The target is Competence damage-inducible protein A from Spiroplasma.

Target sequence: MKKLIKFLRENNLTVSSCESFTGGLFANLFTNYKNSSVLFKGAFCCYSDDFKVDVLNIDKNIIKKYSAVSVETIEDMLKNTQKLLNTDIVFAFTGYAPPSNVDNDLKGLSYIGYRYKDKNFILKFVNKSKISRKKYKILAINKIINEFLNNLKNN

Starting binder sequence: MSAAEAVRENLESSRPDYKIVSMEYVEAEGVFKAVMRNKDPKESDKILKLSVRVRPNSIFVEIN

Predicted starting complex, target first:
Amino acid sequence: MKKLIKFLRENNLTVSSCESFTGGLFANLFTNYKNSSVLFKGAFCCYSDDFKVDVLNIDKNIIKKYSAVSVETIEDMLKNTQKLLNTDIVFAFTGYAPPSNVDNDLKGLSYIGYRYKDKNFILKFVNKSKISRKKYKILAINKIINEFLNNLKNN
Amino acid sequence: MSAAEAVRENLESSRPDYKIVSMEYVEAEGVFKAVMRNKDPKESDKILKLSVRVRPNSIFVEIN
Repeated sequence: MKKLIKFLRENNLTVSSCESFTGGLFANLFTNYKNSSVLFKGAFCCYSDDFKVDVLNIDKNIIKKYSAVSVETIEDMLKNTQKLLNTDIVFAFTGYAPPSNVDNDLKGLSYIGYRYKDKNFILKFVNKSKISRKKYKILAINKIINEFLNNLKNN
Repeated sequence: MSAAEAVRENLESSRPDYKIVSMEYVEAEGVFKAVMRNKDPKESDKILKLSVRVRPNSIFVEIN
């Protein structure tokens, strides 16, 4: 998180988040830093399918066809959050944080991503390790932050 | 820029400690399959196997 905030300040970039399984943890970790309100515009905690449909305007048929935990759903989470909050960068998170009541092949599966300049980067994140729900969320957040920083610092 | 060039650029940018050893498009699966090796000679046994799908406005990556 500290490295992300330093990068955003140096480049005058704004950020928002769209959080399902992370439950607002990205926003919480970001806002622990002084003067973060200049960079961080806000977040959606889209914890239910109805919130994704009714507030984020995600097509109900996309969620029905592909699930809330899918590439198609996170693409809409990223696109629609950027449209609503108009930030340079959006981070999004959807998946099955442990413990979860899902089929074994879905346990520890998430899709994590960012949107920048109308292009999305999306990573399939799988961690089936016996770890706490909070640690899983932190690992996912750190993973996509590092992917973002590596991509933008080397371009 | 071709889809292959965009994928190669993304992989090299996102994983600066690794270099692409091979990359091919697998028509039957609709993905690029890439193998990357760690650049550090002391860590040359570290390999990444990746599947990359290009979508209209997205790059989707899976690391195996």

All structures here are computed rather than measured, so every effect on binding is a prediction.

What does F60R+V61M+I63M do to the starting binder?

Result: Predicted binding is greatly reduced. In the starting binder's fourth strand, F60 rests against target V71, Y111, I122 and K124, V61 against target F121 and L123, and I63 against target L123. The candidate cannot be placed reliably on the target. A charged arginine on this largely nonpolar surface is a plausible cause, though the methionines may contribute.

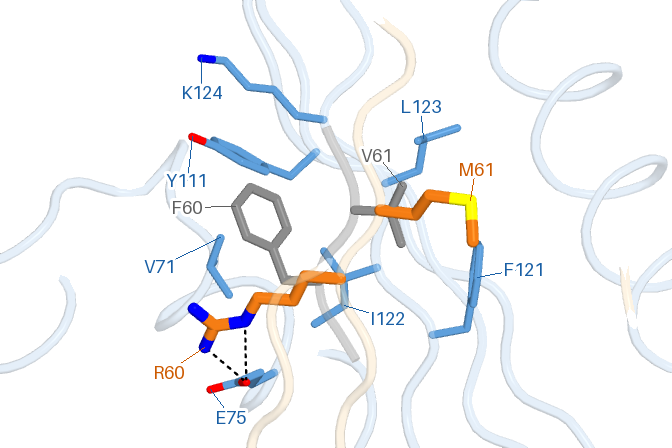
F60R and V61M near target V71, Y111, F121 and I122, with old side chains gray, new ones orange and target residues blue. The close-ups each come from a single predicted structure, whose polar contacts are dashed; only those that persist from model to model count as bonds in the text.

How does R15H+N57Q+V61M compare with the start, which is still the running best?

Result: It ranks lower. Binder loop residue R15 forms a salt bridge with target E147, whereas the shorter, mostly neutral histidine finds no lasting partner, and neighboring contacts with target N150 and N155 disappear. Binder Q57 and M61 preserve the backbone hydrogen bonds to the target's strand, and Q57 adds a bond to target R115. The cost therefore seems likelier to arise around position 15.

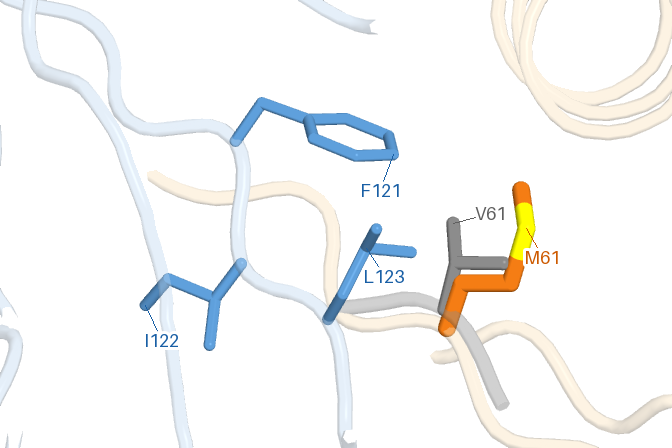
V61M beside target F121, I122 and L123.

What follows from S14D+R15N+I59W+F60Y?

Result: Predicted affinity decreases sharply. In the binder's first helix, S14 hydrogen-bonds to target N150 and N151. Aspartate gives up those bonds and brings a negative charge close to target E147, just as R15N removes the salt bridge to it. Binder W59 and Y60 retain the old strand contacts, which points to charge repulsion as part of the explanation.

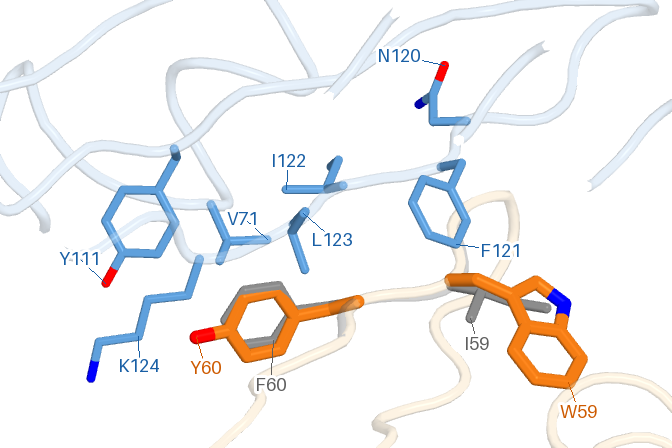
F60Y and I59W with target V71, Y111, N120, F121 and I122.

Where does R55S+P56E+V61L+I63W rank?

Result: Far lower than the running best. R55, in the binder's third strand, forms salt bridges with target E72 and E75. Serine cannot replace them, and P56E adds an acid next door, while tryptophan brings much more bulk to where binder I63 meets target L123. No dependable complex emerges to tell these effects apart.

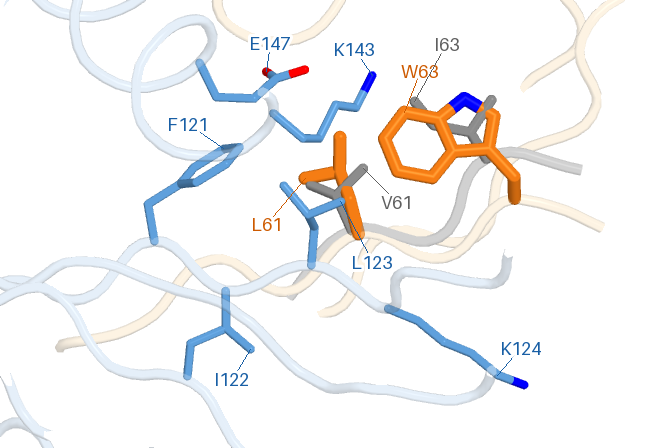
V61L and I63W near target F121, L123, K143 and E147.

What is the effect of N10H+S14L+F60Y?

Result: Predicted affinity is lower. Binder H10 still touches target F121, and Y60 covers the same patch as the phenylalanine. Binder L14 gains contact with target F121 and E147 but loses serine's hydrogen bonds to target N150 and N151, and binder S13 and P16 lose contacts too. Nonpolar bulk at position 14 may not make up for the polar interactions it displaces.

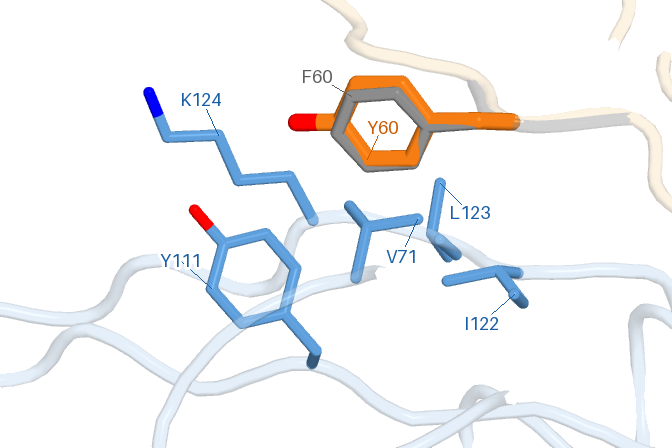
F60Y against target V71, Y111, I122 and K124.

How does the binder fare with S14A+R55Y+N57Y+E62W?

Result: Predicted binding is strongly reduced, and the candidate has no trustworthy placement. The mutations remove the hydroxyl that bonds to target N151, along with the charges that pair binder R55 with target E72 and E75 and binder E62 with target K124. Large rings in and around the pairing strand may also fit poorly, but no single cause is isolated.

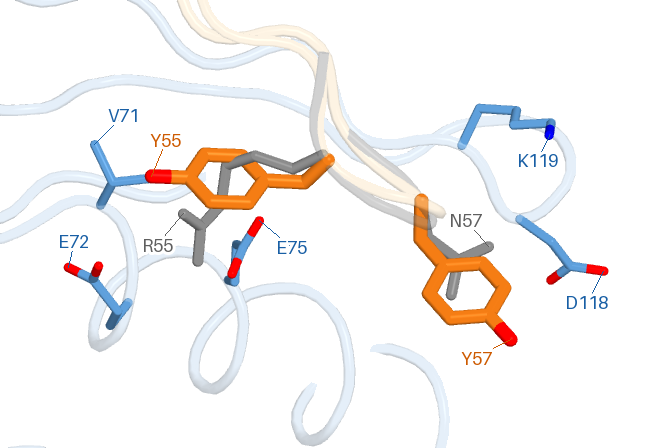
R55Y and N57Y near target V71, E72, E75, D118 and K119.

What happens with S14H+R55L+F60V?

Result: Predicted binding is improved, and this candidate becomes the running best. Binder H14 keeps the backbone hydrogen bond to target N150, adds a bond to target Y114, and lies against target F121, E147 and N151. A ring that is both flat and polar seems well suited to this mixed surface.

Elsewhere the interface shrinks. Binder L55 lacks arginine's salt bridges and only grazes target V71 and E75, while V60 holds target V71 and I122 but no longer reaches Y111 or K124. H14 is thus the likeliest source of the gain, although all three mutations arrive and are carried forward together.

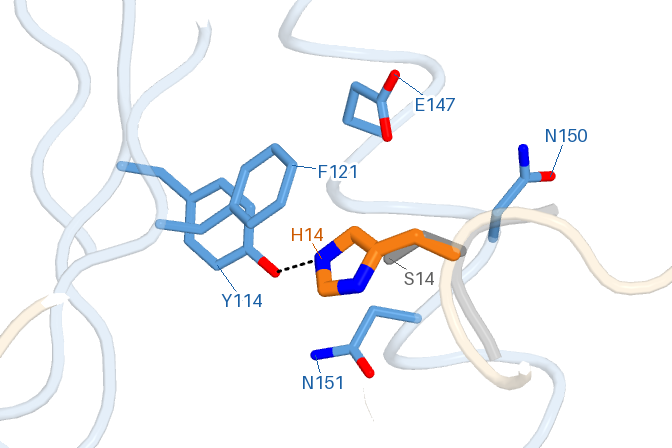
S14H among target Y114, F121, E147, N150 and N151.

What does N10Q+S13G+L55Y+I59D do to this running best?

Result: Predicted affinity is much lower, with no reliable model of the complex. Binder I59 pairs through its backbone with target N120 and I122, and aspartate is a poor strand former that could unsettle this pairing. Glycine may also loosen the helix where binder S13 bonds to target N151.

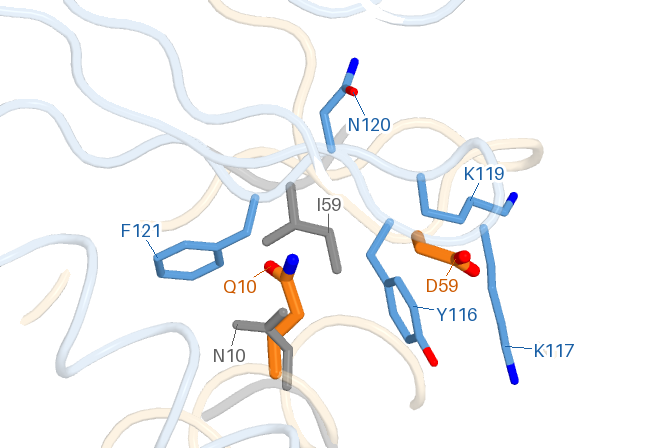
I59D and N10Q, overlaid on the earlier design's pose, near target Y116, K119, N120 and F121.

How does H14S+S58Q+I59Q+E62D turn out?

Result: The candidate ranks far lower. It removes the binder's ring beside target Y114 and F121 and alters the fourth strand, where binder S58 hydrogen-bonds to target E75 and N120 and E62 pairs with target K124. Changing side-chain length could misalign these polar contacts, but the new arrangement is too uncertain to show it.

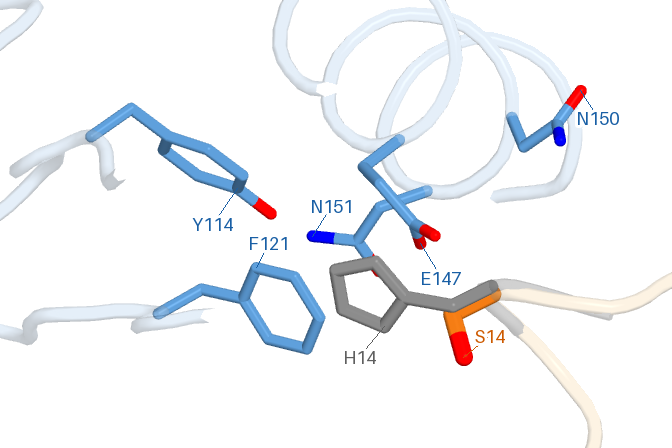
H14S, superimposed on the earlier design's pose, with target Y114, F121, E147 and N151.

What comes of P56I+N57H+V61F?

Result: Predicted binding is essentially unchanged, and the mutations are not kept. Binder position 56 still only brushes target K119, and H57 and F61 maintain the backbone bonds to target N120, I122 and K124. F61 stays against target F121 while giving up L123. These positions may tolerate change because much of their contribution comes from the backbone.

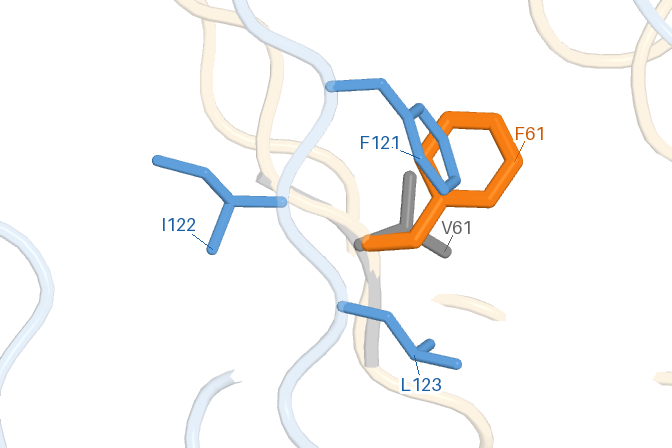
V61F next to target F121, I122 and L123.

Where does S13Y+P16L+L55F+E62N stand against the running best?

Result: It ranks much lower, and its position on the target is unresolved. Binder S13 and P16 are compact residues lying against target N151 and N150, so larger replacements could crowd that helix. E62N also removes the charge that pairs with target K124.

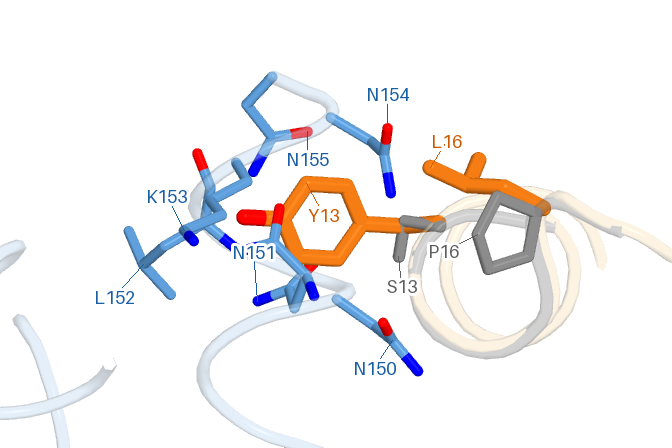
S13Y and P16L, laid over the earlier design's pose, near target N150, N151, N154 and N155.

How does V7A+R15Y+V35I+S51K affect the binder?

Result: Predicted affinity increases, and all four mutations pass into the new running best. Binder Y15 replaces the salt bridge to target E147 with a hydrogen bond and close packing against that residue. Binder S13 gains a backbone bond with target N151, H14 settles against target Y114, and I59 meets target F121 as N10 leaves it.

Binder positions 7, 35 and 51 have no persistent contact with the target before or after. Tyrosine is therefore the most direct explanation, though the others could act through the binder's fold.

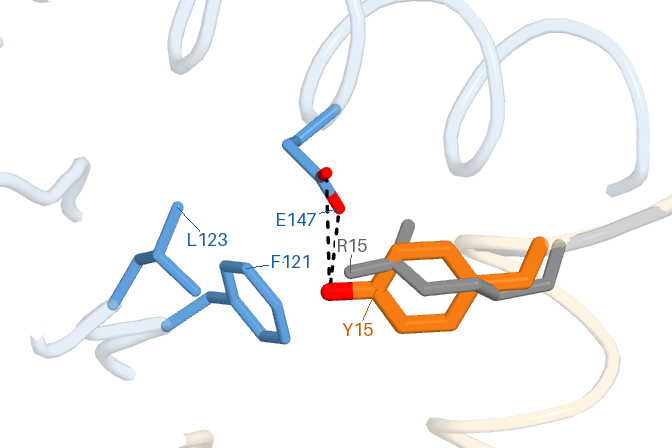
R15Y with target F121, L123 and E147.

What is the outcome of H14S+K51S+L55R+V60Y?

Result: Predicted binding is greatly reduced. Binder R55 recovers a salt bridge with target E75, and Y60 extends to target Y111 and K124. However, binder S14, despite bonding to target E147 and N151, lacks histidine's contacts with Y114 and F121, and binder Y15 loses its hold on E147. The site around positions 14 and 15 appears to matter more than the contacts regained.

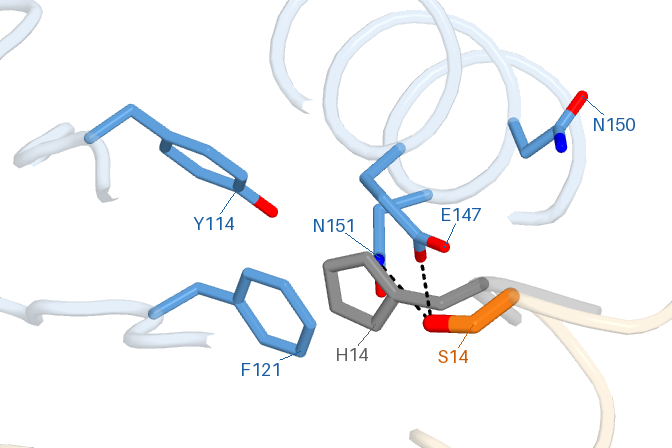
H14S beside target Y114, F121, E147, N150 and N151.

What about H14S+A28K+L55R+V60P?

Result: Predicted affinity decreases steeply, and no convincing bound arrangement is found. Besides losing the H14 ring, the binder takes a proline in the middle of its pairing strand, where V60 meets target V71 and I122. Proline restricts the backbone and lacks an amide hydrogen, so it may distort that strand.

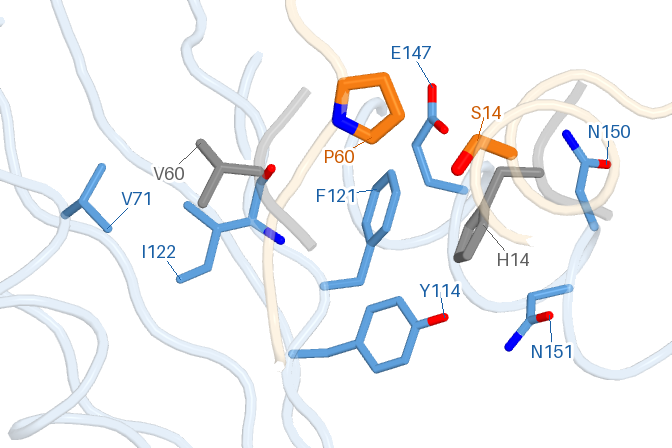
H14S and V60P, placed on the earlier design's pose, with target V71, Y114, F121 and I122.

How does V60N+V61G+E62A compare?

Result: This candidate ranks far lower and cannot be positioned with confidence. Binder V60 and V61 supply nonpolar contact with target V71, F121, I122 and L123, and E62 supplies the salt bridge to target K124. The replacements take away that chemistry, and exchanging strand-favoring valines for asparagine and glycine probably weakens the strand itself.

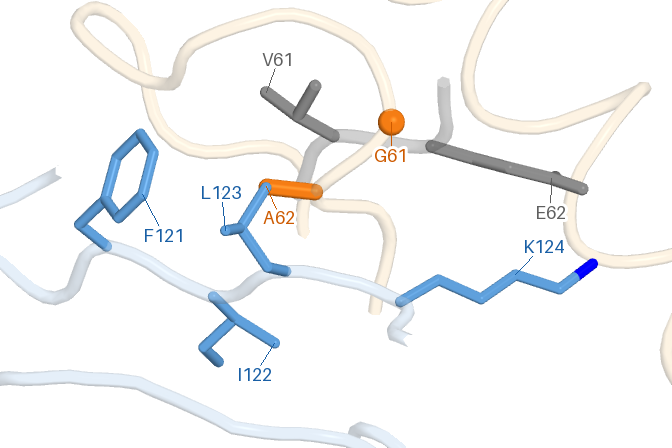
V61G and E62A across from target F121, I122, L123 and K124.

What does H14L+A28D+L55T+V60I bring?

Result: Predicted affinity is much lower. Binder L14 lies against target F121, L123, K143 and E147 but loses histidine's links to Y114, N150 and N151, and binder S13 switches from target N151 to E147. Binder I60 keeps valine's partners, while D28 and T55 make no stable contact. This suggests that leucine seats the helix differently and less favorably.

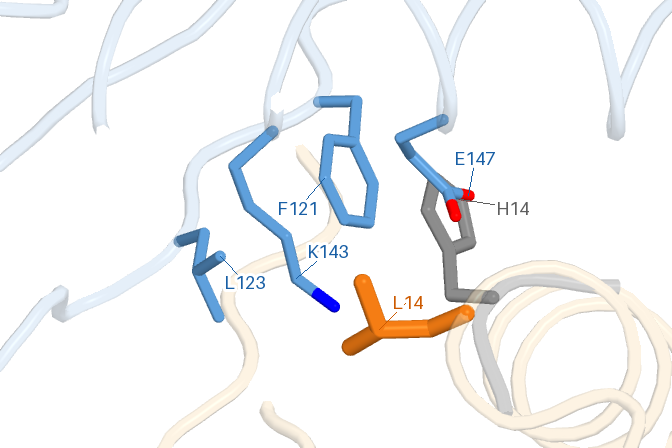
H14L near target F121, L123, K143 and E147, with the old binder overlaid on the new pose.

How does S13P+L55F+P56A fare?

Result: Predicted binding is reduced. Binder P13 touches target N151 and N155 but loses serine's hydrogen bonds to N151, a plausible cost of placing proline in this helix. Binder F55 gains contact with target V71, A56 stays marginal, and I59 parts from target F121.

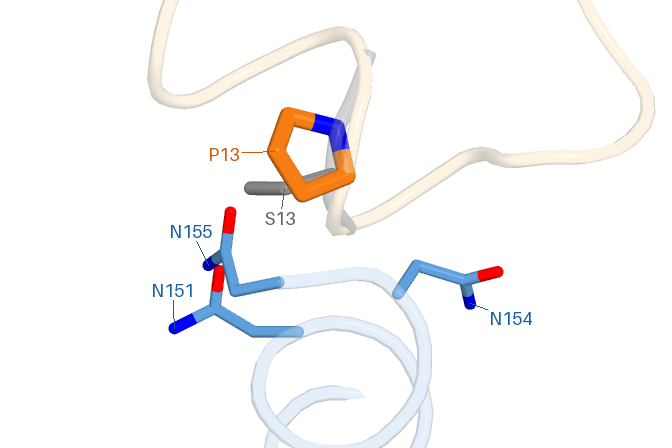
S13P beside target N151, N154 and N155.

What happens with A4E+H14S+P56K?

Result: The candidate ranks much lower. Binder position 4 has no regular target partner and position 56 only skims target K119, before and after. H14S removes the contacts with target Y114, F121 and E147, and binder S13 loses its hydrogen bonds to target N151. This is the clearest support for histidine at position 14, although the new charges could have effects of their own.

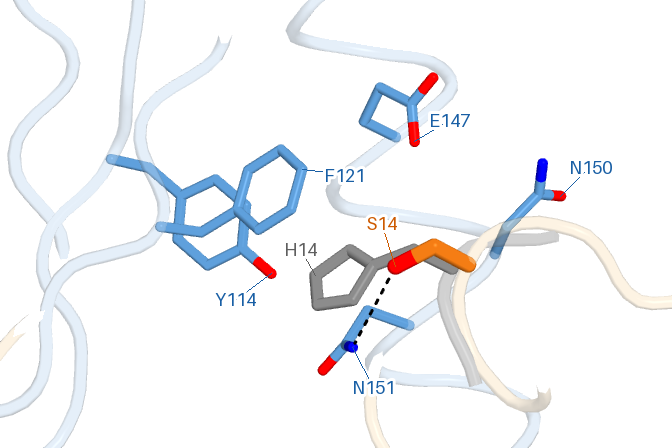
H14S facing target Y114, F121, E147, N150 and N151.

What is the effect of L55F+I59Q+E62D+I63M?

Result: Predicted affinity decreases greatly. Binder Q59 keeps the backbone pairing and D62 keeps the salt bridge to target K124, while F55 remains peripheral. What disappears is the packing of binder I59 against target F121 and of I63 against target L123. Branched nonpolar side chains seem to add something here that backbone bonds alone do not, though neither mutation is tested separately.

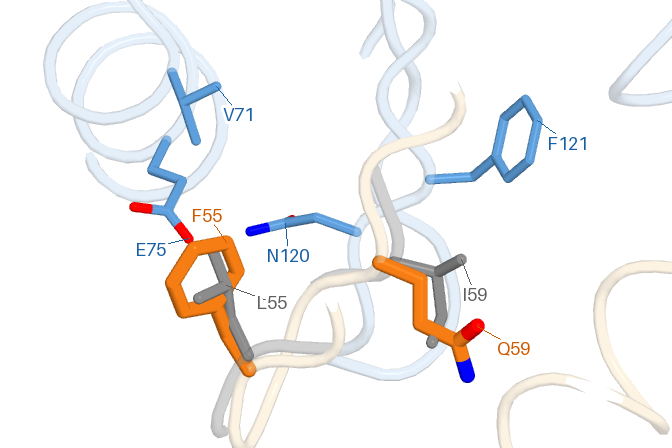
I59Q and L55F with target V71, E75, N120 and F121.

The best design overall combines S14H+R55L+F60V with V7A+R15Y+V35I+S51K. It ranks far higher than the start, and its interface is predicted with confidence.

Final binder sequence: MSAAEAARENLESHYPDYKIVSMEYVEAEGVFKAIMRNKDPKESDKILKLKVRVLPNSIVVEIN

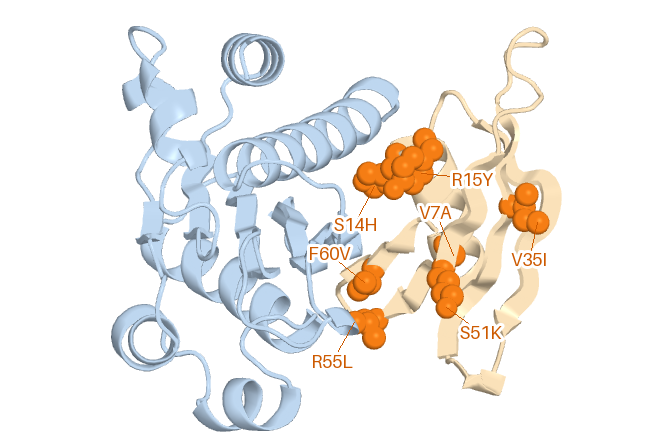
The whole final complex, with the target pale blue, the binder pale orange and the side chains that differ from the start as orange spheres.

The predictions favor a binder that engages the target in two neighboring places. In the first, binder positions 13 to 16 meet the target helix bearing E147, N150 and N151. Histidine is preferred at 14, where it can both hydrogen-bond to target Y114 and lie against F121; every candidate that replaces it ranks far lower, though always with other mutations present. Around it, the favored set is a small hydrogen-bonding serine at 13, a tyrosine at 15 to engage target E147, and proline at 16 against target N150.

In the second, binder positions 57 to 63 run along the target's strand, with backbone bonds to N120, I122 and K124. The predictions favor serine at 58 for target E75 and N120, branched nonpolar residues at 59, 60, 61 and 63 for target V71, F121, I122 and L123, and an acid at 62 for target K124. Valine is enough at binder position 60, a salt bridge from 55 is dispensable, and 56, 57 and 61 accept some variation.

Judging from the combinations that rank lower, the things to avoid are an acid close to target E147, proline or glycine at binder position 13 or within the pairing strand, and polar or charged replacements for that strand's nonpolar side chains.